The target is a bacterial NIF system FeS cluster assembly NifU N-terminal domain-containing protein.

Target sequence: MYQQLIIDHNKNPRNFCKLENASHSADGYNPLCGDEITVSFIEKDSIIENIAFMGSGCAISKASASIMTSTLKGMKVEDAKALFEKFHTLATTGESTNDMGKLSVLAGVHKYPARVKCATLAWHTFQGALNNSQEIIKTE

Starting nanobody binder, numbered sequentially rather than by an antibody scheme: EVQLVESGGGLVQPGRSLTLSCAASGFTLSGANVGWYRQAPGKQRELVAAIFGKYPNAADSVKGRFTISRDNAKNSIYLQMNSLRPEDTALYYCAAFDFAKVSDYWGQGTQVTVSS

The predicted pose of the binder on its target:
Amino acid sequence: MYQQLIIDHNKNPRNFCKLENASHSADGYNPLCGDEITVSFIEKDSIIENIAFMGSGCAISKASASIMTSTLKGMKVEDAKALFEKFHTLATTGESTNDMGKLSVLAGVHKYPARVKCATLAWHTFQGALNNSQEIIKTE
Amino acid sequence: EVQLVESGGGLVQPGRSLTLSCAASGFTLSGANVGWYRQAPGKQRELVAAIFGKYPNAADSVKGRFTISRDNAKNSIYLQMNSLRPEDTALYYCAAFDFAKVSDYWGQGTQVTVSS
Repeated sequence: MYQQLIIDHNKNPRNFCKLENASHSADGYNPLCGDEITVSFIEKDSIIENIAFMGSGCAISKASASIMTSTLKGMKVEDAKALFEKFHTLATTGESTNDMGKLSVLAGVHKYPARVKCATLAWHTFQGALNNSQEIIKTE
Repeated sequence: EVQLVESGGGLVQPGRSLTLSCAASGFTLSGANVGWYRQAPGKQRELVAAIFGKYPNAADSVKGRFTISRDNAKNSIYLQMNSLRPEDTALYYCAAFDFAKVSDYWGQGTQVTVSS
């Protein structure tokens, strides 16, 4: 059910596992809420062949990570970077495009600065994983 | 206490129009995801139309016929239902997701019956 997507992805997170032989990984931490997440993925021929996350946090951070991994799986890395830019605009301003799909359910966070950090943590962590970073990724 | 109260349901003939209203109290709709859902007897509840952020959307089965809108001054959402069909017969619910409290709220529903 589309309106309960946040609740569903928090209770039944997709791609919530350790990913063996990941080519990219990073850790992220939201200092305001104490959310912590690890994003890992396998890249082959510039495609995100598989992607997963682990961690703990509020319902919005877990739902965001679950929707992100479900959306990015099978996507070209360049398209994923472009989508992150669109998602960041959605999360900070509430502006969306027709191609945002399930991600549009998170648009309401823009009214609540602390919830913006919850919603964007997974995506910033993914960006860190693209660089195969060992540093803890923090949201603003 | 949060309450969502639907109104405007009724019995209508096929091809006619109805407008459903939902008034919220104890909660401000302007920052929420809001939507209309329906449930026919023996079937699962399904999304009809929603506003996520600034964009209204409608389910494929009602696209072009149903329009959701929000009036922040009245703290209300509406569902304009045009070209009604017998398969639109259902109990229609108003719902909202509150990002501040990370909670969803549901109304009690208003019945729409489309029959000759």

All structures and binding changes here come from a model's predictions of each variant's interface, not from measurement.

## Trial 1: position 53

Changing binder glycine 53 to lysine is predicted to weaken binding greatly. In the starting design, this CDR2 glycine just brushes target Gly94 and Ala107. The variant cannot be placed with confidence, so we can only infer that a long, charged side chain fits poorly here. The start remains the reference, the best design so far, on which each new trial builds.

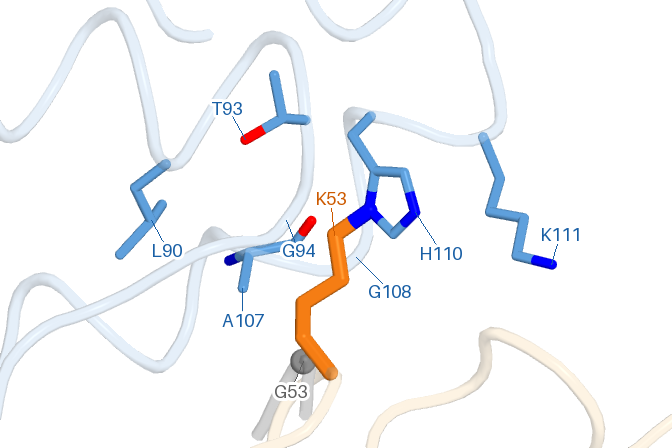
Glycine 53 to lysine, overlaid on the reference pose, with the old residue gray, the new one orange and target residues, including Gly94 and Ala107, blue. Dashes in these pictures mark polar contacts in a single prediction; the description keeps to bonds found in a majority of the models.

## Trial 2: position 99

With phenylalanine 99 to arginine, computed binding goes down sharply. The reference's Phe99, in CDR3, lies against target Ile6, Leu106, Gly108, Val109 and Tyr112, while its backbone hydrogen bonds to target Arg115. No reliable pose emerges for arginine, but this largely nonpolar patch would probably offer little compensation for burying a charge.

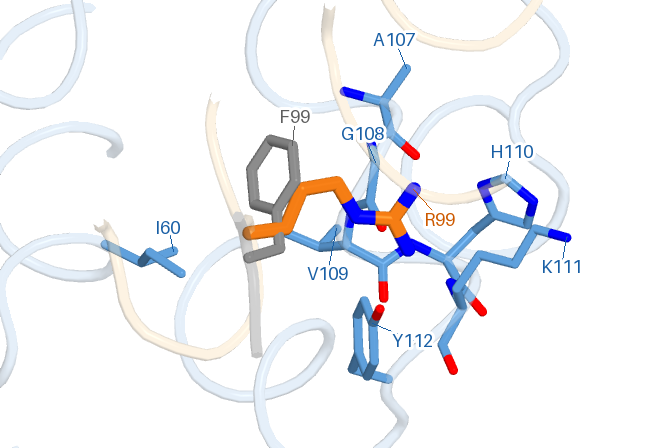
Phenylalanine 99 to arginine, overlaid on the reference pose near target Gly108, Val109 and Tyr112.

## Trial 3: positions 33 and 55

Asparagine 33 to aspartate comes with tyrosine 55 to leucine, and the modelled interface deteriorates badly. In the reference, Asn33 in CDR1 hydrogen bonds to the backbone of target Val105, and Tyr55 in CDR2 rests on target Ser96. Aspartate lacks asparagine's hydrogen bond donor, and leucine lacks tyrosine's ring and hydroxyl. Either loss could matter, and the variant's pose is uncertain.

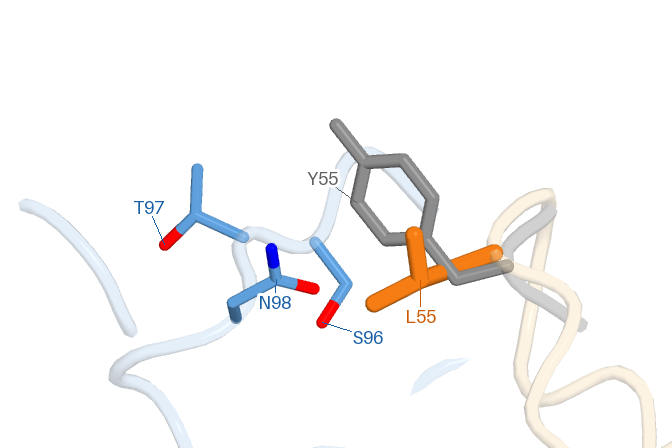
Tyrosine 55 to leucine beside target Ser96, Thr97 and Asn98.

## Trial 4: positions 33 and 52

Together, asparagine 33 to phenylalanine and phenylalanine 52 to proline are predicted to weaken binding. The reference's Phe52, in CDR2, touches target Tyr2, Ser104 and Val105. Proline may distort that loop, while a phenylalanine side chain at 33 cannot hydrogen bond to the target backbone. Without a trustworthy pose, both explanations stay open.

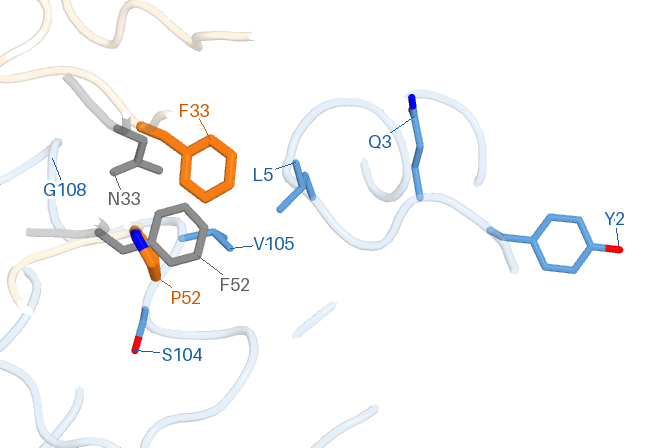
Phenylalanine 52 to proline and asparagine 33 to phenylalanine near target Tyr2, Ser104 and Val105.

## Trial 5: positions 31 and 99

When glycine 31 to histidine is paired with phenylalanine 99 to tyrosine, computed binding drops steeply. Binder Gly31, in CDR1, grazes target Gly108, Lys111 and Tyr112, so a ring there might crowd them. Tyrosine, meanwhile, brings a hydroxyl to the nonpolar patch. The variant has no dependable placement, and this trial cannot separate the two effects.

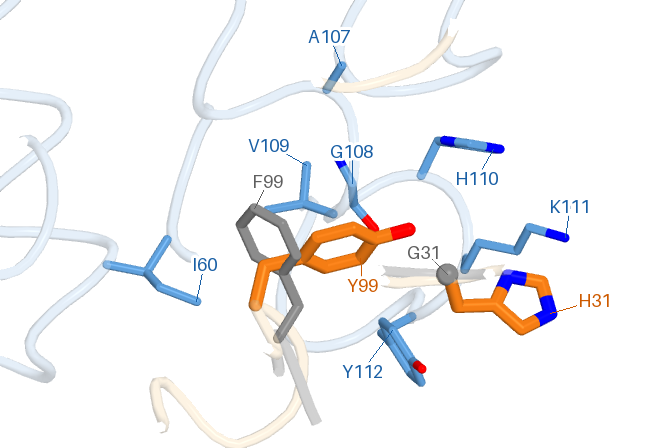
Phenylalanine 99 to tyrosine and glycine 31 to histidine, overlaid on the reference pose near target Gly108, Lys111 and Tyr112.

## Trial 6: positions 53 and 55

Glycine 53 to asparagine plus tyrosine 55 to leucine makes the modelled interface deteriorate severely. The new contacts are uncertain, but the edits add bulk near target Gly94 and Ala107 and remove the ring from target Ser96. Leu55 has now appeared in two poor variants, though never alone, so its own cost is unknown.

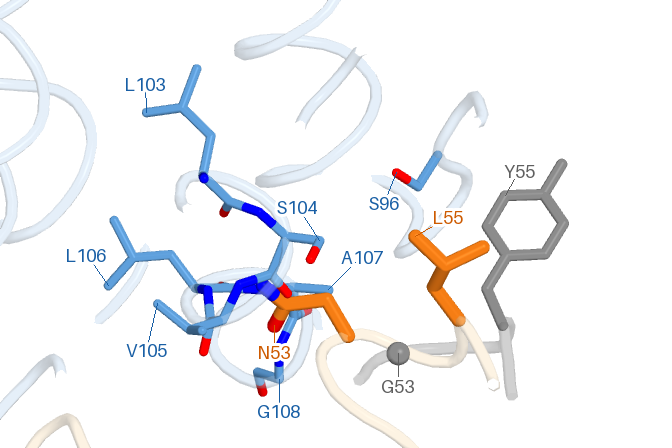
Tyrosine 55 to leucine and glycine 53 to asparagine, overlaid on the reference pose near target Ser96, Ser104 and Ala107.

## Trial 7: position 104

Aspartate 104 to asparagine is predicted to strengthen binding. Binder Asp104, in CDR3, sits against target Ile7, whereas Asn104 contacts target Gln3 and hydrogen bonds to both its side chain and its backbone. The likely advantage is a neutral amide of similar size that can donate hydrogen bonds as well as accept them. Binder Asn33, Tyr37 and Lys54 also gain hydrogen bonds to the target. This variant becomes the reference.

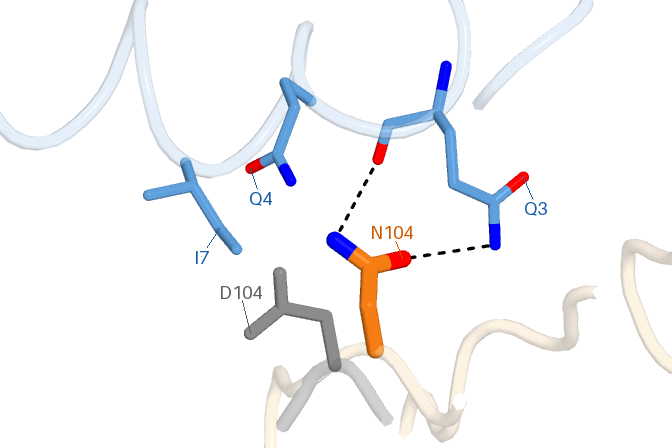
Aspartate 104 to asparagine beside target Gln3, Gln4 and Ile7.

## Trial 8: position 104

Asparagine 104 to valine sends computed binding down. Valine still touches target Gln3 but makes none of the amide's hydrogen bonds, and binder Trp106 loses its contact with that glutamine. Packing alone seems a poor substitute for polar pairing here, and Asn104 stays.

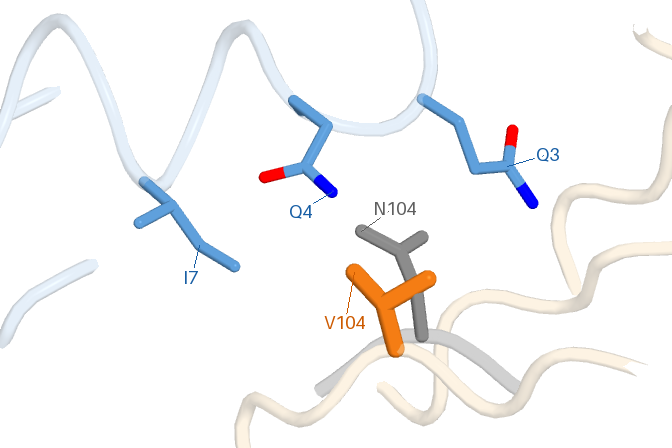
Asparagine 104 to valine beside target Gln3, Gln4 and Ile7.

## Trial 9: position 99

Phenylalanine 99 to tyrosine, now on its own, is predicted to weaken binding drastically. The reference's ring nestles among target Ile6, Ile60, Leu106, Gly108, Val109 and Tyr112, and one added hydroxyl leaves the variant without a convincing pose. The pocket probably lacks either room or a partner for that group. This edit could account for trial 5, leaving His31 unjudged.

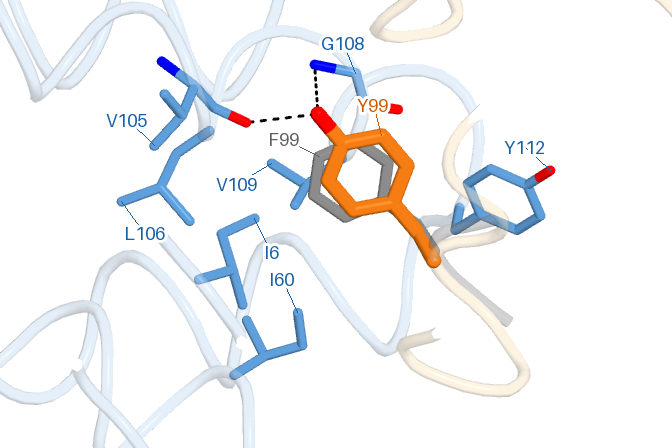
Phenylalanine 99 to tyrosine among target Ile6, Ile60, Leu106, Val109 and Tyr112.

## Trial 10: positions 30 and 102

With serine 30 to aspartate and valine 102 to phenylalanine, the modelled interface improves. In CDR1, Ser30 hardly reaches target Lys111, while Asp30 makes a backbone hydrogen bond to it and brings a complementary charge. In CDR3, Phe102 keeps valine's contacts with target Ala59 and Ile60 and extends to Ile6, Ile7 and Asn10. Either edit may be responsible, and both enter the reference.

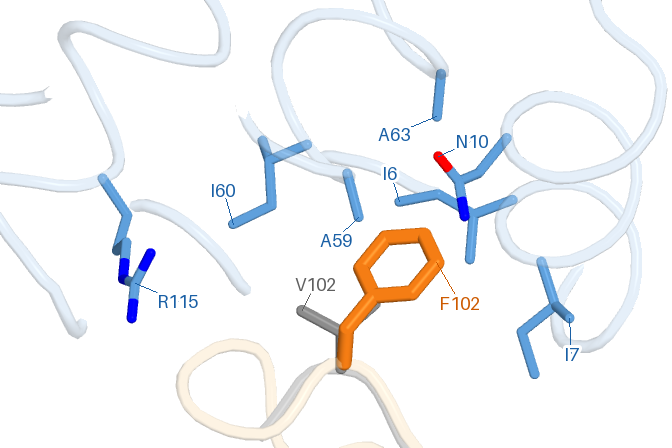
Valine 102 to phenylalanine near target Ile6, Ile7, Asn10, Ala59 and Ile60.

## Trial 11: position 57

Asparagine 57 to phenylalanine leaves computed binding about level. Binder Asn57, in CDR2, has no consistent partner, and the new ring reaches target Tyr2. Elsewhere, binder Lys54 gains a hydrogen bond to target Thr93, while binder Ala32 leaves target Lys111. An added contact need not bring a net benefit, and the reference is unchanged.

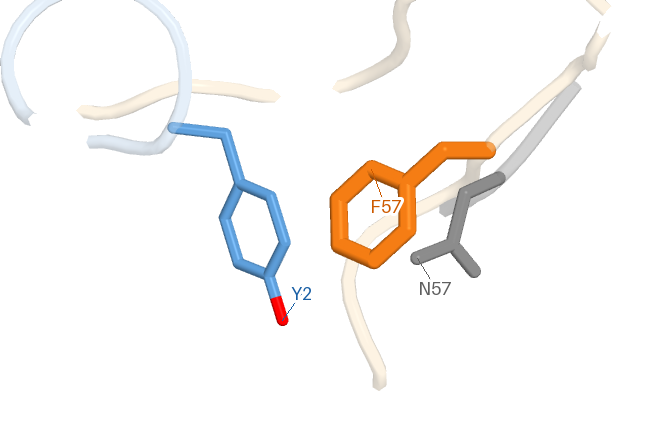
Asparagine 57 to phenylalanine beside target Tyr2.

## Trial 12: position 52

After phenylalanine 52 to valine, computed binding goes up. Valine keeps the contacts with target Ser104 and Val105 but gives up target Tyr2, which the binder's framework Leu47 now touches. Binder Asn33 also settles against target Val105, and binder Tyr37 hydrogen bonds to target Gln4. A smaller nonpolar side chain may let its neighbours seat better. Val52 is carried forward.

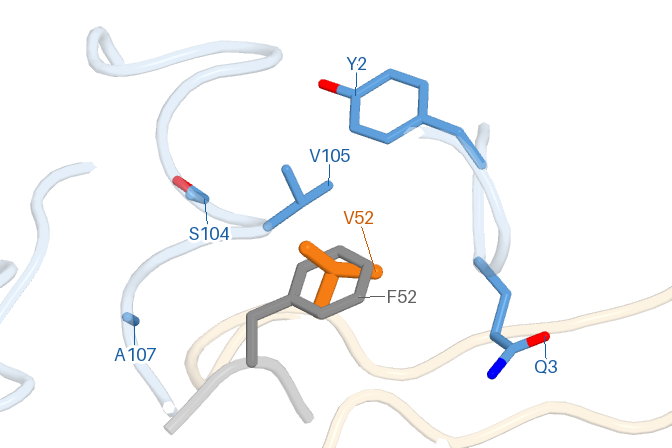
Phenylalanine 52 to valine near target Tyr2, Ser104 and Val105.

## Trial 13: positions 101 and 102

Lysine 101 to serine, combined with phenylalanine 102 to valine, is predicted to strengthen binding. Neither residue at 101 holds a steady target contact. The restored Val102 covers less of the target, touching Ile60 and Arg115, and binder Phe99 regains its backbone hydrogen bond to that arginine. The contacts do not fully explain the gain, but it cautions against crediting Phe102 for trial 10. Both edits join the reference.

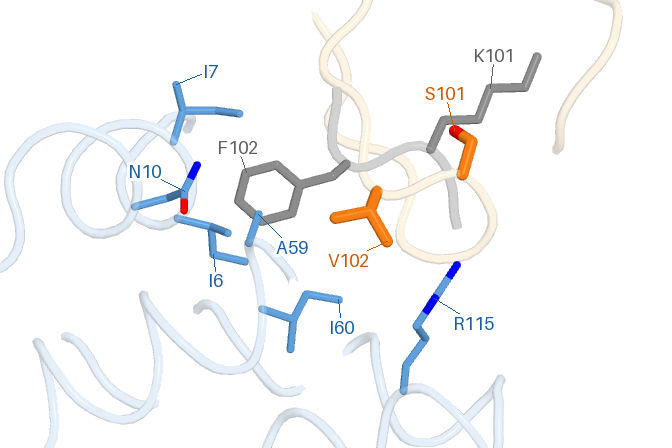
Phenylalanine 102 to valine and lysine 101 to serine, with target Ile6, Ile7, Ile60 and Arg115.

## Trial 14: positions 30 and 53

Aspartate 30 to serine with glycine 53 to alanine leaves the modelled interface about as good as before. Ser30 replaces a salt bridge to target Lys111 with hydrogen bonds, and Ala53 rests on target Ser104, which glycine only skims. A methyl group appears tolerable at 53, although the two edits could offset each other. Neither is kept.

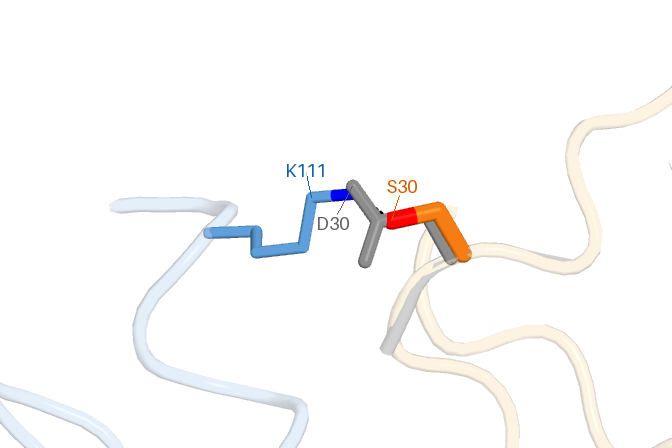
Aspartate 30 to serine beside target Lys111.

## Trial 15: position 50

Alanine 50 to tyrosine makes little difference to computed binding. This CDR2 position switches its contact from target Met1 to Tyr2. Binder Val52 also reaches that tyrosine, but binder Leu47 loses it, suggesting that contacts are mostly redistributed. The reference keeps Ala50.

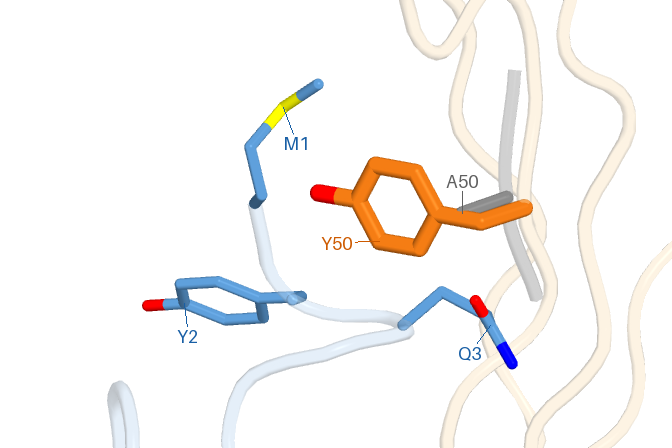
Alanine 50 to tyrosine near target Met1, Tyr2 and Gln3.

## Trial 16: position 99

Phenylalanine 99 to methionine is predicted to leave binding much the same. Methionine loses target Leu106 but retains Ile6, Gly108, Val109 and Tyr112, along with the backbone hydrogen bond to Arg115. Set beside arginine and tyrosine, it suggests that nonpolar character and fit matter more here than an aromatic ring. Phe99 stays.

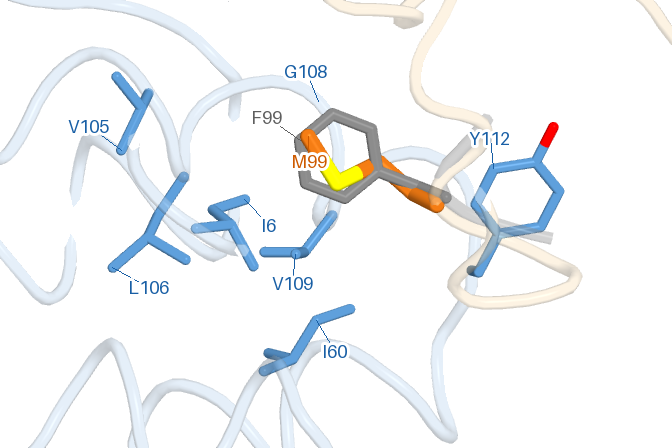
Phenylalanine 99 to methionine among target Ile6, Leu106, Gly108, Val109 and Tyr112.

## The final design and its target

The best design overall is the variant from trial 13: EVQLVESGGGLVQPGRSLTLSCAASGFTLDGANVGWYRQAPGKQRELVAAIVGKYPNAADSVKGRFTISRDNAKNSIYLQMNSLRPEDTALYYCAAFDFASVSNYWGQGTQVTVSS

It carries serine 30 to aspartate, phenylalanine 52 to valine, lysine 101 to serine and aspartate 104 to asparagine. Its interface is modelled with confidence, and its predicted binding is far stronger than the start's.

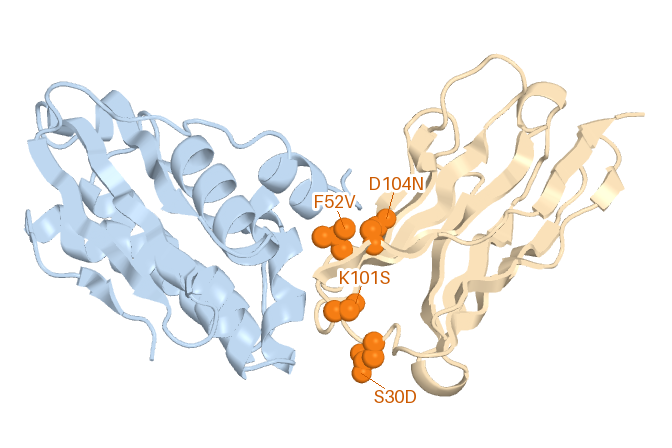
The whole final complex, with the target pale blue, the binder pale orange and side chains that differ from the start as orange spheres.

The predictions favor a nonpolar CDR3 core, with binder Phe97 on target Ile6 and Ile7, and phenylalanine or methionine at 99 against target Ile6, Gly108, Val109 and Tyr112. The binder backbone at 99 and 100 hydrogen bonds to target Arg115. Valine suffices at 102, at least alongside Ser101.

Around this core, they favor asparagine at 104 to pair with target Gln3, and valine over phenylalanine at 52 against target Ser104 and Val105. Aspartate or serine at 30 can engage target Lys111. Binder Asn33 and Tyr55 hydrogen bond to the target backbone and seem worth keeping, though neither is changed alone.

Above all, the predictions argue against arginine or tyrosine at 99 and against lysine at 53, where a small residue looks safest. Extra aromatic rings at 50 or 57 reach target Tyr2 but bring no computed gain.